# Designing a nanobody against a Maribacter DUF2007 protein

The target is a small DUF2007 domain-containing protein from Maribacter.

Target sequence: MDSTYKKVFGGNSIVARRIELLLKDNSIEPILKDESESARLAGFGTPLPDLIQIFVHKDEEIKALALINQLHKK

Starting nanobody: DVQLVESGGGSVQAGGSLRLSCAASGKNLFINMMGWFRQAPGKEREGVAAGNFLDGSTYYADSVKGRFTVSLDNAENTVYLQMNSLKPEDTALYYCAATRVYYPDLLNPDNYDYWGQGTQVTVSS

Modelled complex:
């Protein structure tokens, strides 16, 4: 179900990979969606920036957001 | 959920300065991006300046570059907007916005989940 999964991140593939590894290290299995290809297929004339979206099960959303929040600079 | 409270609006003469602030409060904040948007009567809401808490990066609308500075306070979940060299065309209702999800398009209002009620900025000639 689409409402079963919640978006917790959207950004470039380098940062997305870092977040994927962080979540997996904490026993959260994320779903990654490559929006760059989807936007191109939807007919955008100019390529969009590298954009990866990360989803987790709704029961894991708060834990995932907390883990991602720990990555803040400064 | 998440509440945003803007402050610092007011009236100034052209060439003047104002500083806006916006603090997020609530449960499970985990804010990743905060930014400022504005809407003048009869116009669409437009992005002004925003920042990303993950890497500290900031982005500005071309119309305010060099005059406005956005800054982030990670510890207080607070965003500031220093507005210098104000012009009458900067007159608008200024909104604070926040989201728990990072997106690369920081000035797209559709990427923000939480919004303040707005603070009026009026610049007279």
């Amino acid at each position: 179900m689409d409402s079963t999964y919640k978006k917790v991140f959207g950004g470039n593939s380098i940062v997305a990979r870092r977040i994927e590894l962080l979540l997996k290290d904490n026993s959260i299995e994320p779903i990654l969606k490559d929006e760059s290809e989807s936007a191109r297929l939807a007919g955008f004339g100019t390529p969009l920036p590298d954009l990866i979206q990360i989803f987790v099960h709704k029961d894991e959303e708060i834990k995932a957001l907390a883990l991602i929040n720990q990555l803040h600079k400064k | 959920d998440v509440q945003l409270v803007e402050s610092g609006g007011g009236s100034v003469q052209a060439g003047g300065s104002l500083r806006l602030s916006c603090a997020a409060s609530g449960k499970n904040l985990f804010i990743n991006m905060m930014g400022w948007f504005r809407q003048a009567p009869g116009k669409e809401r437009e992005g002004v300046a925003a920042g990303n808490f993950l890497d500290g990066s900031t982005y500005y609308a071309d119309s305010v570059k060099g005059r406005f500075t956005v800054s982030l306070d990670n510890a207080e979940n607070t965003v500031y907007l220093q507005m210098n060299s104000l012009k009458p065309e900067d007159t608008a209702l200024y909104y604070c916005a926040a989201t728990r999800v990072y997106y690369p398009d920081l000035l797209n209002p559709d990427n923000y989940d939480y919004w303040g009620q707005g603070t009026q900025v009026t610049v007279s000639s």

The site on the target combines strand residues K7, V8, F9, G10 and G11, helix residues V15, I62, L65, A66, N69 and L71, and loop residues L51 and H72. Numbering runs sequentially along each chain, without an antibody numbering scheme.

All structures and outcomes here come from computational predictions assessed at the interface, not from measurements. Each round alters the incumbent, the best design so far, in its binding loops (CDR1, CDR2 or CDR3) and is judged against it.

## Round 1: F53→Y/Y103→D

Problem: The starting nanobody cannot be placed reliably on the target, so its F53 in CDR2 and Y103 in CDR3 have no assignable contacts. What happens when the first gains a hydroxyl and the second becomes a short acid?

Solution: The pair is predicted to improve binding, and the variant becomes the incumbent. Y53 rests against target H72, while D103 forms a salt bridge with target K7. Charge pairing plausibly helps anchor CDR3, but this round cannot separate the two substitutions.

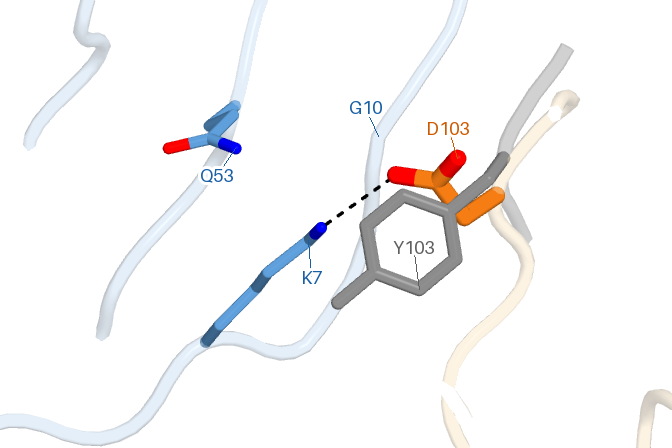
Y103→D near target K7, G10 and Q53, with the old side chain gray, the new one orange and target residues blue. Throughout, dashed lines are the polar contacts of just the one model drawn; the text goes by what most predictions agree on, which may be fewer bonds.

## Round 2: Y102→F

Problem: Binder Y102 in CDR3 lies against target F9, and its backbone hydrogen-bonds to that of G10. Does its hydroxyl matter?

Solution: The modelled interaction is essentially unchanged, and the incumbent stays. F102 keeps both contacts, and binder L54 now settles against target H72. The ring and backbone appear to do the work at 102.

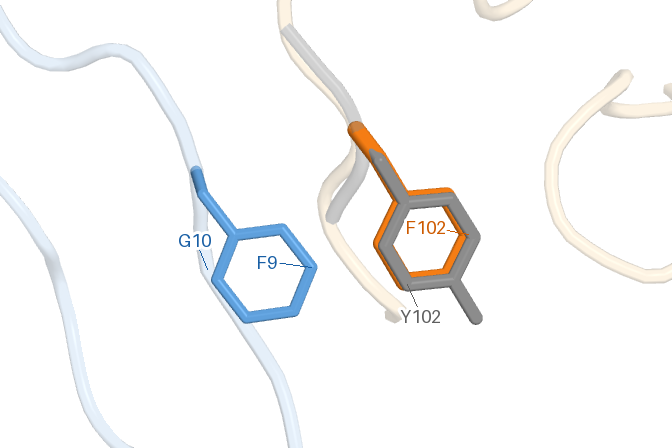
Y102→F beside target F9 and G10.

## Round 3: L54→F

Problem: Binder L54 in CDR2 only grazes target F9, V15 and H72. How does a larger, aromatic side chain fare?

Solution: It is expected to enhance affinity and is carried forward. F54 sits snugly against target F9 and V15, suggesting that the ring covers a hydrophobic patch that leucine hardly reaches.

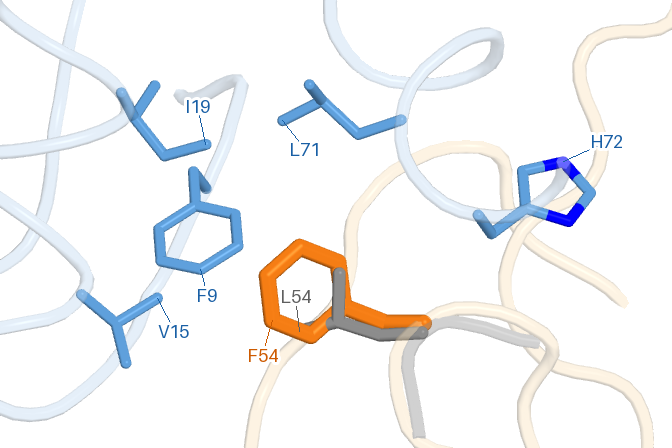
L54→F among target F9, V15, I19, L71 and H72.

## Round 4: Y53→L/Y102→W

Problem: Binder Y53 leans on target H72 and makes a backbone hydrogen bond to it, while Y102 engages target F9 and G10. What follows from putting leucine at 53 and tryptophan at 102?

Solution: The variant ranks far worse and has no dependable placement. Tryptophan may be too bulky beside the strand, or leucine may suit H72 poorly, but neither is tested alone.

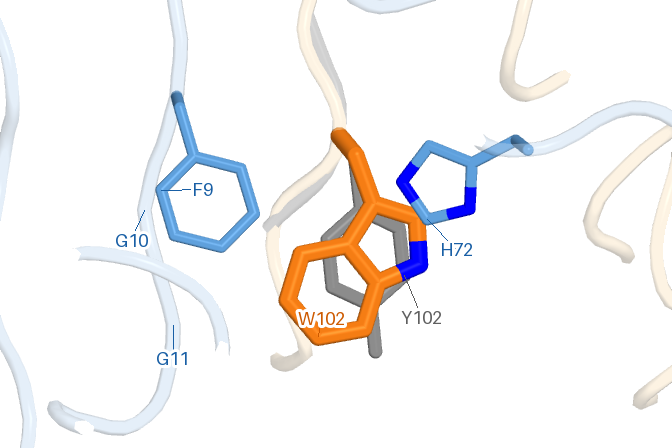
Y102→W with target F9, G10, G11 and H72.

## Round 5: N111→Y

Problem: Binder N111 in CDR3 just brushes target K7. What does tyrosine do in its place?

Solution: It is predicted to impair binding severely, leaving the nanobody's position uncertain. So faint an original contact does not explain the loss. Perhaps asparagine helps maintain the shape of CDR3.

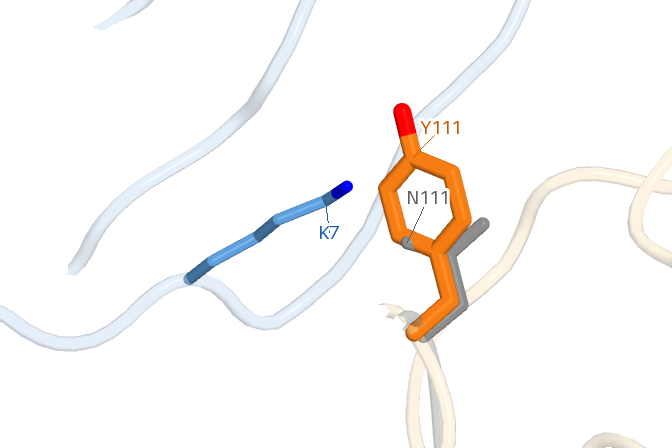
N111→Y near target K7, with the variant overlaid on the incumbent's pose.

## Round 6: P104→Y

Problem: Binder P104 in CDR3 nestles against target G10 and L51. Tyrosine is larger and, unlike proline, has a backbone NH. How does the exchange turn out?

Solution: The modelled interaction gets weaker, so proline stays. Y104 still meets L51 and makes a backbone-to-backbone hydrogen bond with G10. That bond apparently fails to repay the loss of proline's rigidity or compact fit.

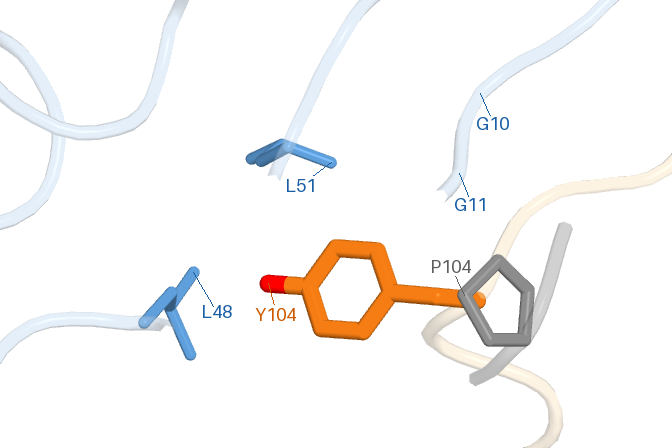
P104→Y alongside target G10, G11, L48 and L51.

## Round 7: Y53→F

Problem: Binder Y53 engages target H72 through both packing and a backbone hydrogen bond. What if it reverts to the starting phenylalanine?

Solution: The reversion is expected to reduce affinity, and tyrosine remains. F53 keeps the hydrogen bond but loses the packing. Elsewhere, binder F54 reaches target I19 and L71, and binder N74 hydrogen-bonds to H72, yet these gains do not compensate. The hydroxyl seems useful, perhaps by influencing how CDR2 sits.

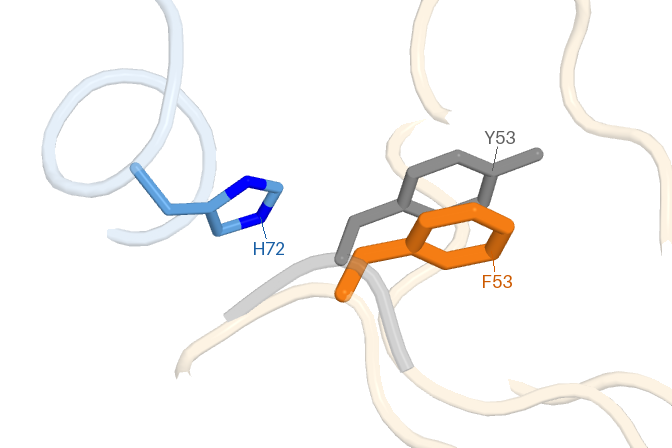
Y53→F next to target H72.

## Round 8: R100→K

Problem: Binder R100 in CDR3 lies against target L65. Is lysine, also positively charged, equivalent?

Solution: Lysine ranks worse and is not kept. It still touches L65, so the contacts leave the difference unexplained. Arginine's longer reach and flat guanidinium group may offer a better fit.

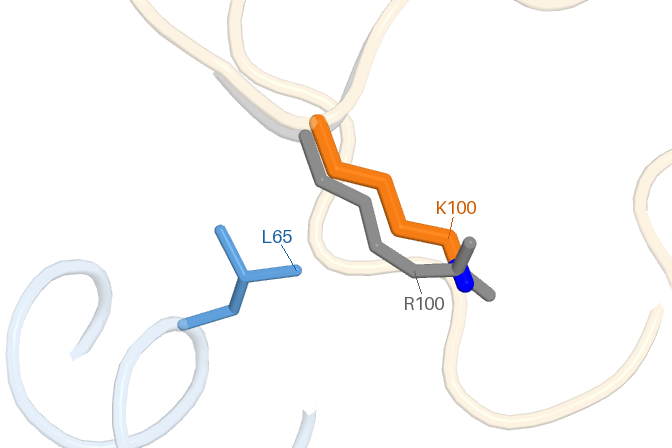
R100→K beside target L65.

## Round 9: F30→Q

Problem: Binder F30 in CDR1 rests on target helix residues A66 and N69. What does polar, flexible glutamine change?

Solution: Predicted affinity stays about level, and the incumbent keeps F30. Q30 retains the contact with A66 but not with N69, which suggests that an aromatic ring is dispensable here.

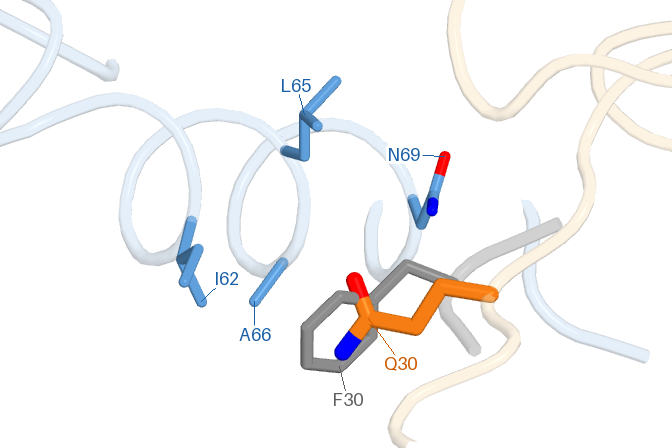
F30→Q with target I62, L65, A66 and N69.

## Round 10: F54→I

Problem: Binder F54 covers target F9 and V15. How does another hydrophobic residue, isoleucine, compare?

Solution: The modelled interaction gets much weaker, and no trustworthy arrangement emerges. Since leucine also ranks below phenylalanine, this patch probably needs the ring's reach and flat face as well as hydrophobicity.

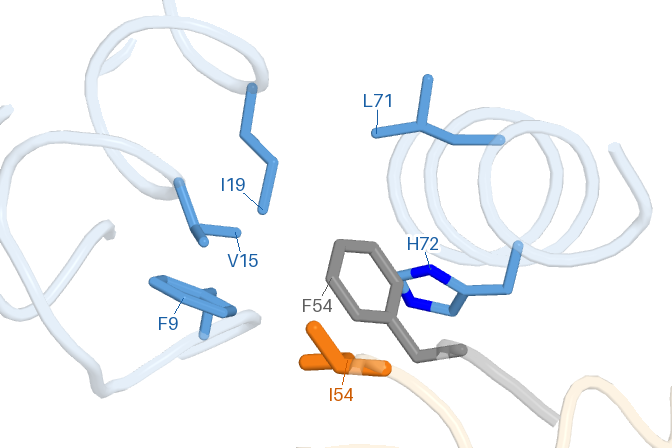
F54→I among target F9, V15, I19, L71 and H72.

## Round 11: N28→I/N111→K

Problem: Binder N28 in CDR1 contacts target I62, and N111 skims target K7. What happens when the first turns hydrophobic and the second positive?

Solution: Together they are expected to reduce affinity sharply, and the complex can no longer be modelled with confidence. K111 might repel K7 or, as suspected for tyrosine, disturb CDR3. The effect of I28 alone is unknown.

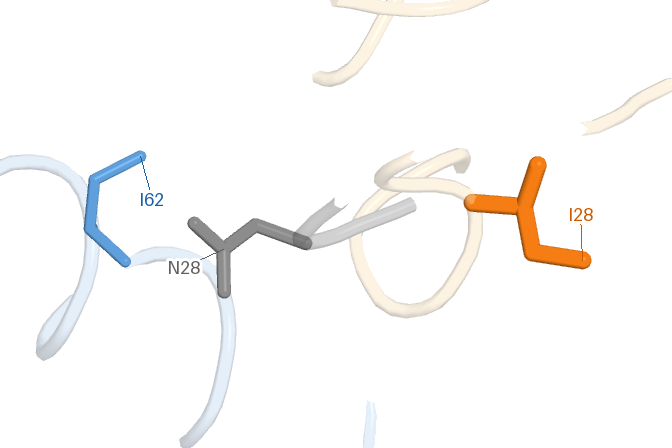
N28→I near target I62, with the variant superimposed on the incumbent's pose.

## Round 12: P104→G

Problem: Binder P104 fits against target G10 and L51. What comes of glycine, which has no side chain?

Solution: The design ranks far worse, with no reliable binding geometry. Glycine removes packing surface and frees the backbone. Both replacements tried here are consistent with proline holding CDR3 in a useful shape.

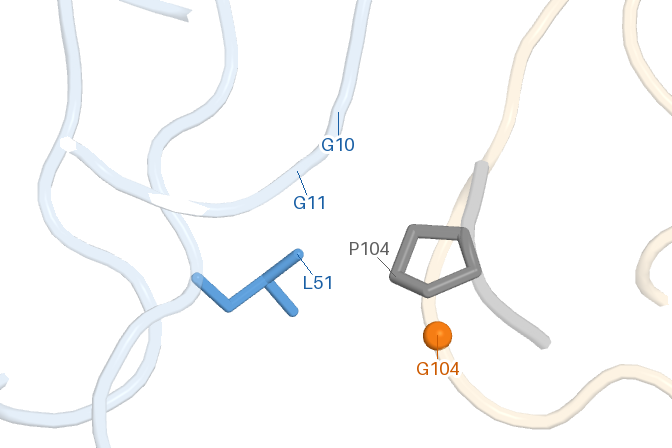
P104→G beside target G10, G11 and L51.

## Round 13: V101→I

Problem: Binder V101 in CDR3 sits against target strand residues K7 and V8. What difference does one extra methylene make?

Solution: It is predicted to impair binding greatly. Yet I101 keeps both contacts, binder D103 gains packing against K7, and binder N111 gains a hydrogen bond to it. The contacts do not account for the drop, though crowding against the strand is one possibility.

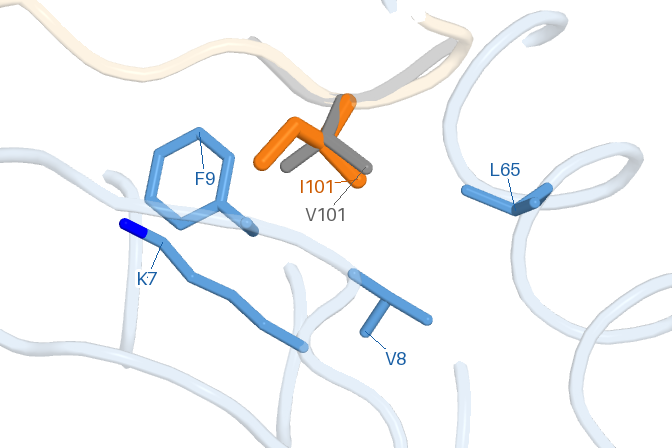
V101→I with target K7, V8, F9 and L65.

## Round 14: Y53→F/F54→N

Problem: In CDR2, binder Y53 meets target H72, and F54 meets target F9 and V15. What results from removing the hydroxyl at 53 and making 54 small and polar?

Solution: The modelled interaction becomes far weaker, and the nanobody has no credible placement. Y53→F is already unfavorable alone, and asparagine probably adds to the cost by leaving the hydrophobic patch uncovered.

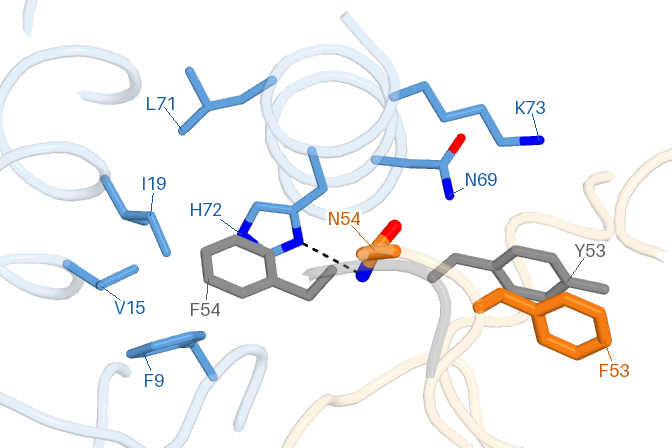
Y53→F/F54→N amid target residues including F9, V15, L71 and H72.

## Round 15: Y53→S

Problem: Binder Y53 lies against target H72 and forms a backbone hydrogen bond with it. How does serine, with a hydroxyl but no ring, perform?

Solution: It ranks about the same, so the incumbent stands. S53 has only glancing contact with H72, while binder D103 gains packing against target K7. Since serine is tolerated and phenylalanine ranks worse, polarity may matter more here than size, although no specific hydroxyl bond accounts for this.

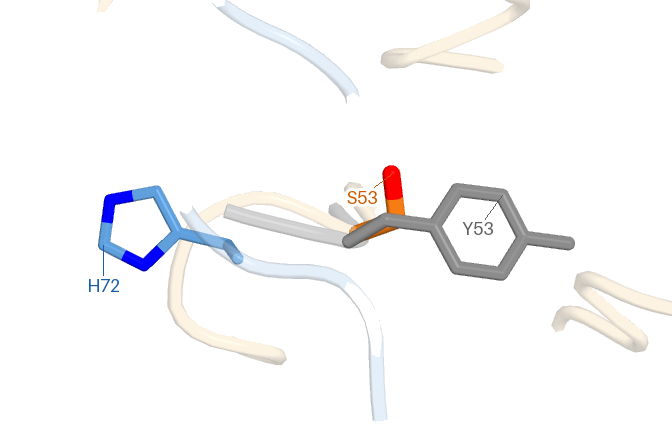
Y53→S next to target H72.

## Round 16: V101→T/D103→W

Problem: Binder V101 contacts target K7 and V8, and D103 pairs with the charge of K7. What do a polar threonine and a large, neutral tryptophan bring?

Solution: They are expected to reduce affinity substantially, and the pose becomes unreliable. Tryptophan cannot form the salt bridge, and threonine puts a hydroxyl at a packing position. Either or both could be responsible.

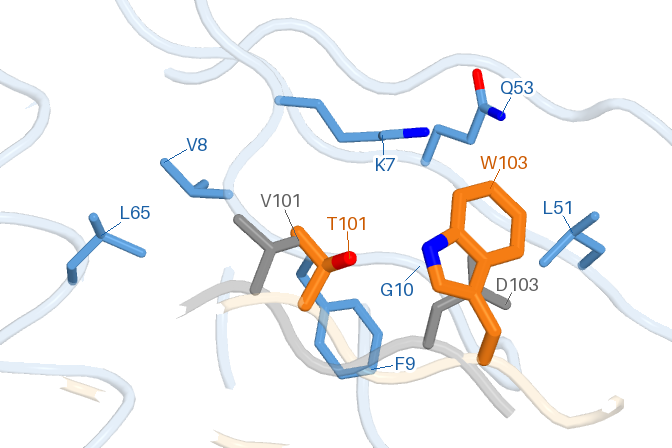
V101→T/D103→W with target residues including K7, V8, F9 and G10.

## Round 17: F30→L

Problem: Binder F30 touches target A66 and N69. How does leucine, smaller but still hydrophobic, fare against this helix?

Solution: Leucine is predicted to improve binding, and this variant becomes the incumbent. L30 keeps both contacts and adds target L65. Its branched, nonpolar side chain probably fits the helix surface more closely than phenylalanine or glutamine does.

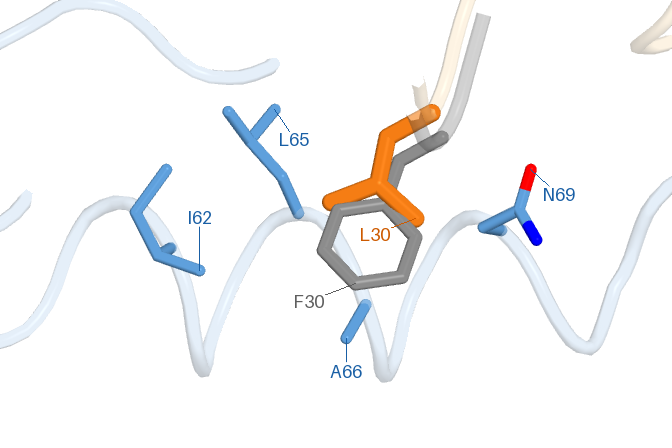
F30→L alongside target I62, L65, A66 and N69.

## The resulting design

The best design carries F30→L/F53→Y/L54→F/Y103→D. It ranks far better than the start, and its predicted interface is moderately confident.

Final sequence: DVQLVESGGGSVQAGGSLRLSCAASGKNLLINMMGWFRQAPGKEREGVAAGNYFDGSTYYADSVKGRFTVSLDNAENTVYLQMNSLKPEDTALYYCAATRVYDPDLLNPDNYDYWGQGTQVTVSS

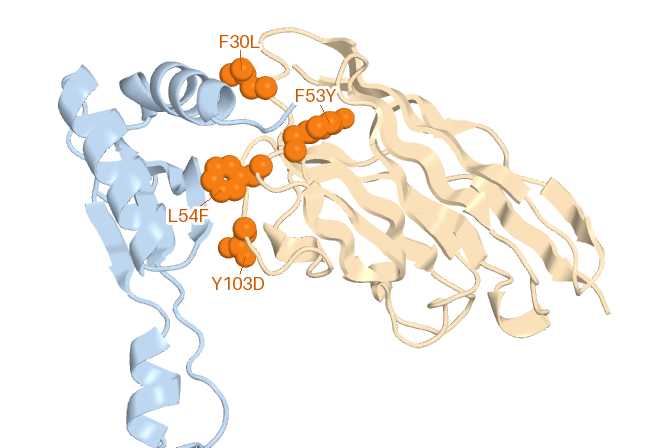
The whole final complex, with the target pale blue, the binder pale orange and side chains that differ from the start as orange spheres.

## What this target wants

The predictions favor a CDR3 closely fitted to the target's strand. Binder V101 lies against target K7, V8 and F9. Tyrosine or phenylalanine at 102 meets F9 and bonds to G10 backbone to backbone, aspartate at 103 pairs with K7, and proline at 104 fits against G10, G11 and L51. Arginine is preferred to lysine at 100, beside target L65.

In CDR2, the models favor phenylalanine at 54 over target F9 and V15, and a hydroxyl-bearing tyrosine or serine at 53 near target H72. In CDR1, leucine at 30 suits target L65, A66 and N69, while binder N32, never varied, hydrogen-bonds to H72.

The predictions argue against smaller, nonaromatic residues at 54, phenylalanine at 53, isoleucine at 101, glycine or tyrosine at 104, and tyrosine at 111. Lysine at 111 and tryptophan at 102 or 103 are also suspect, though tried only in pairs. On this surface, even conservative substitutions can be costly, and added contacts do not guarantee stronger predicted binding.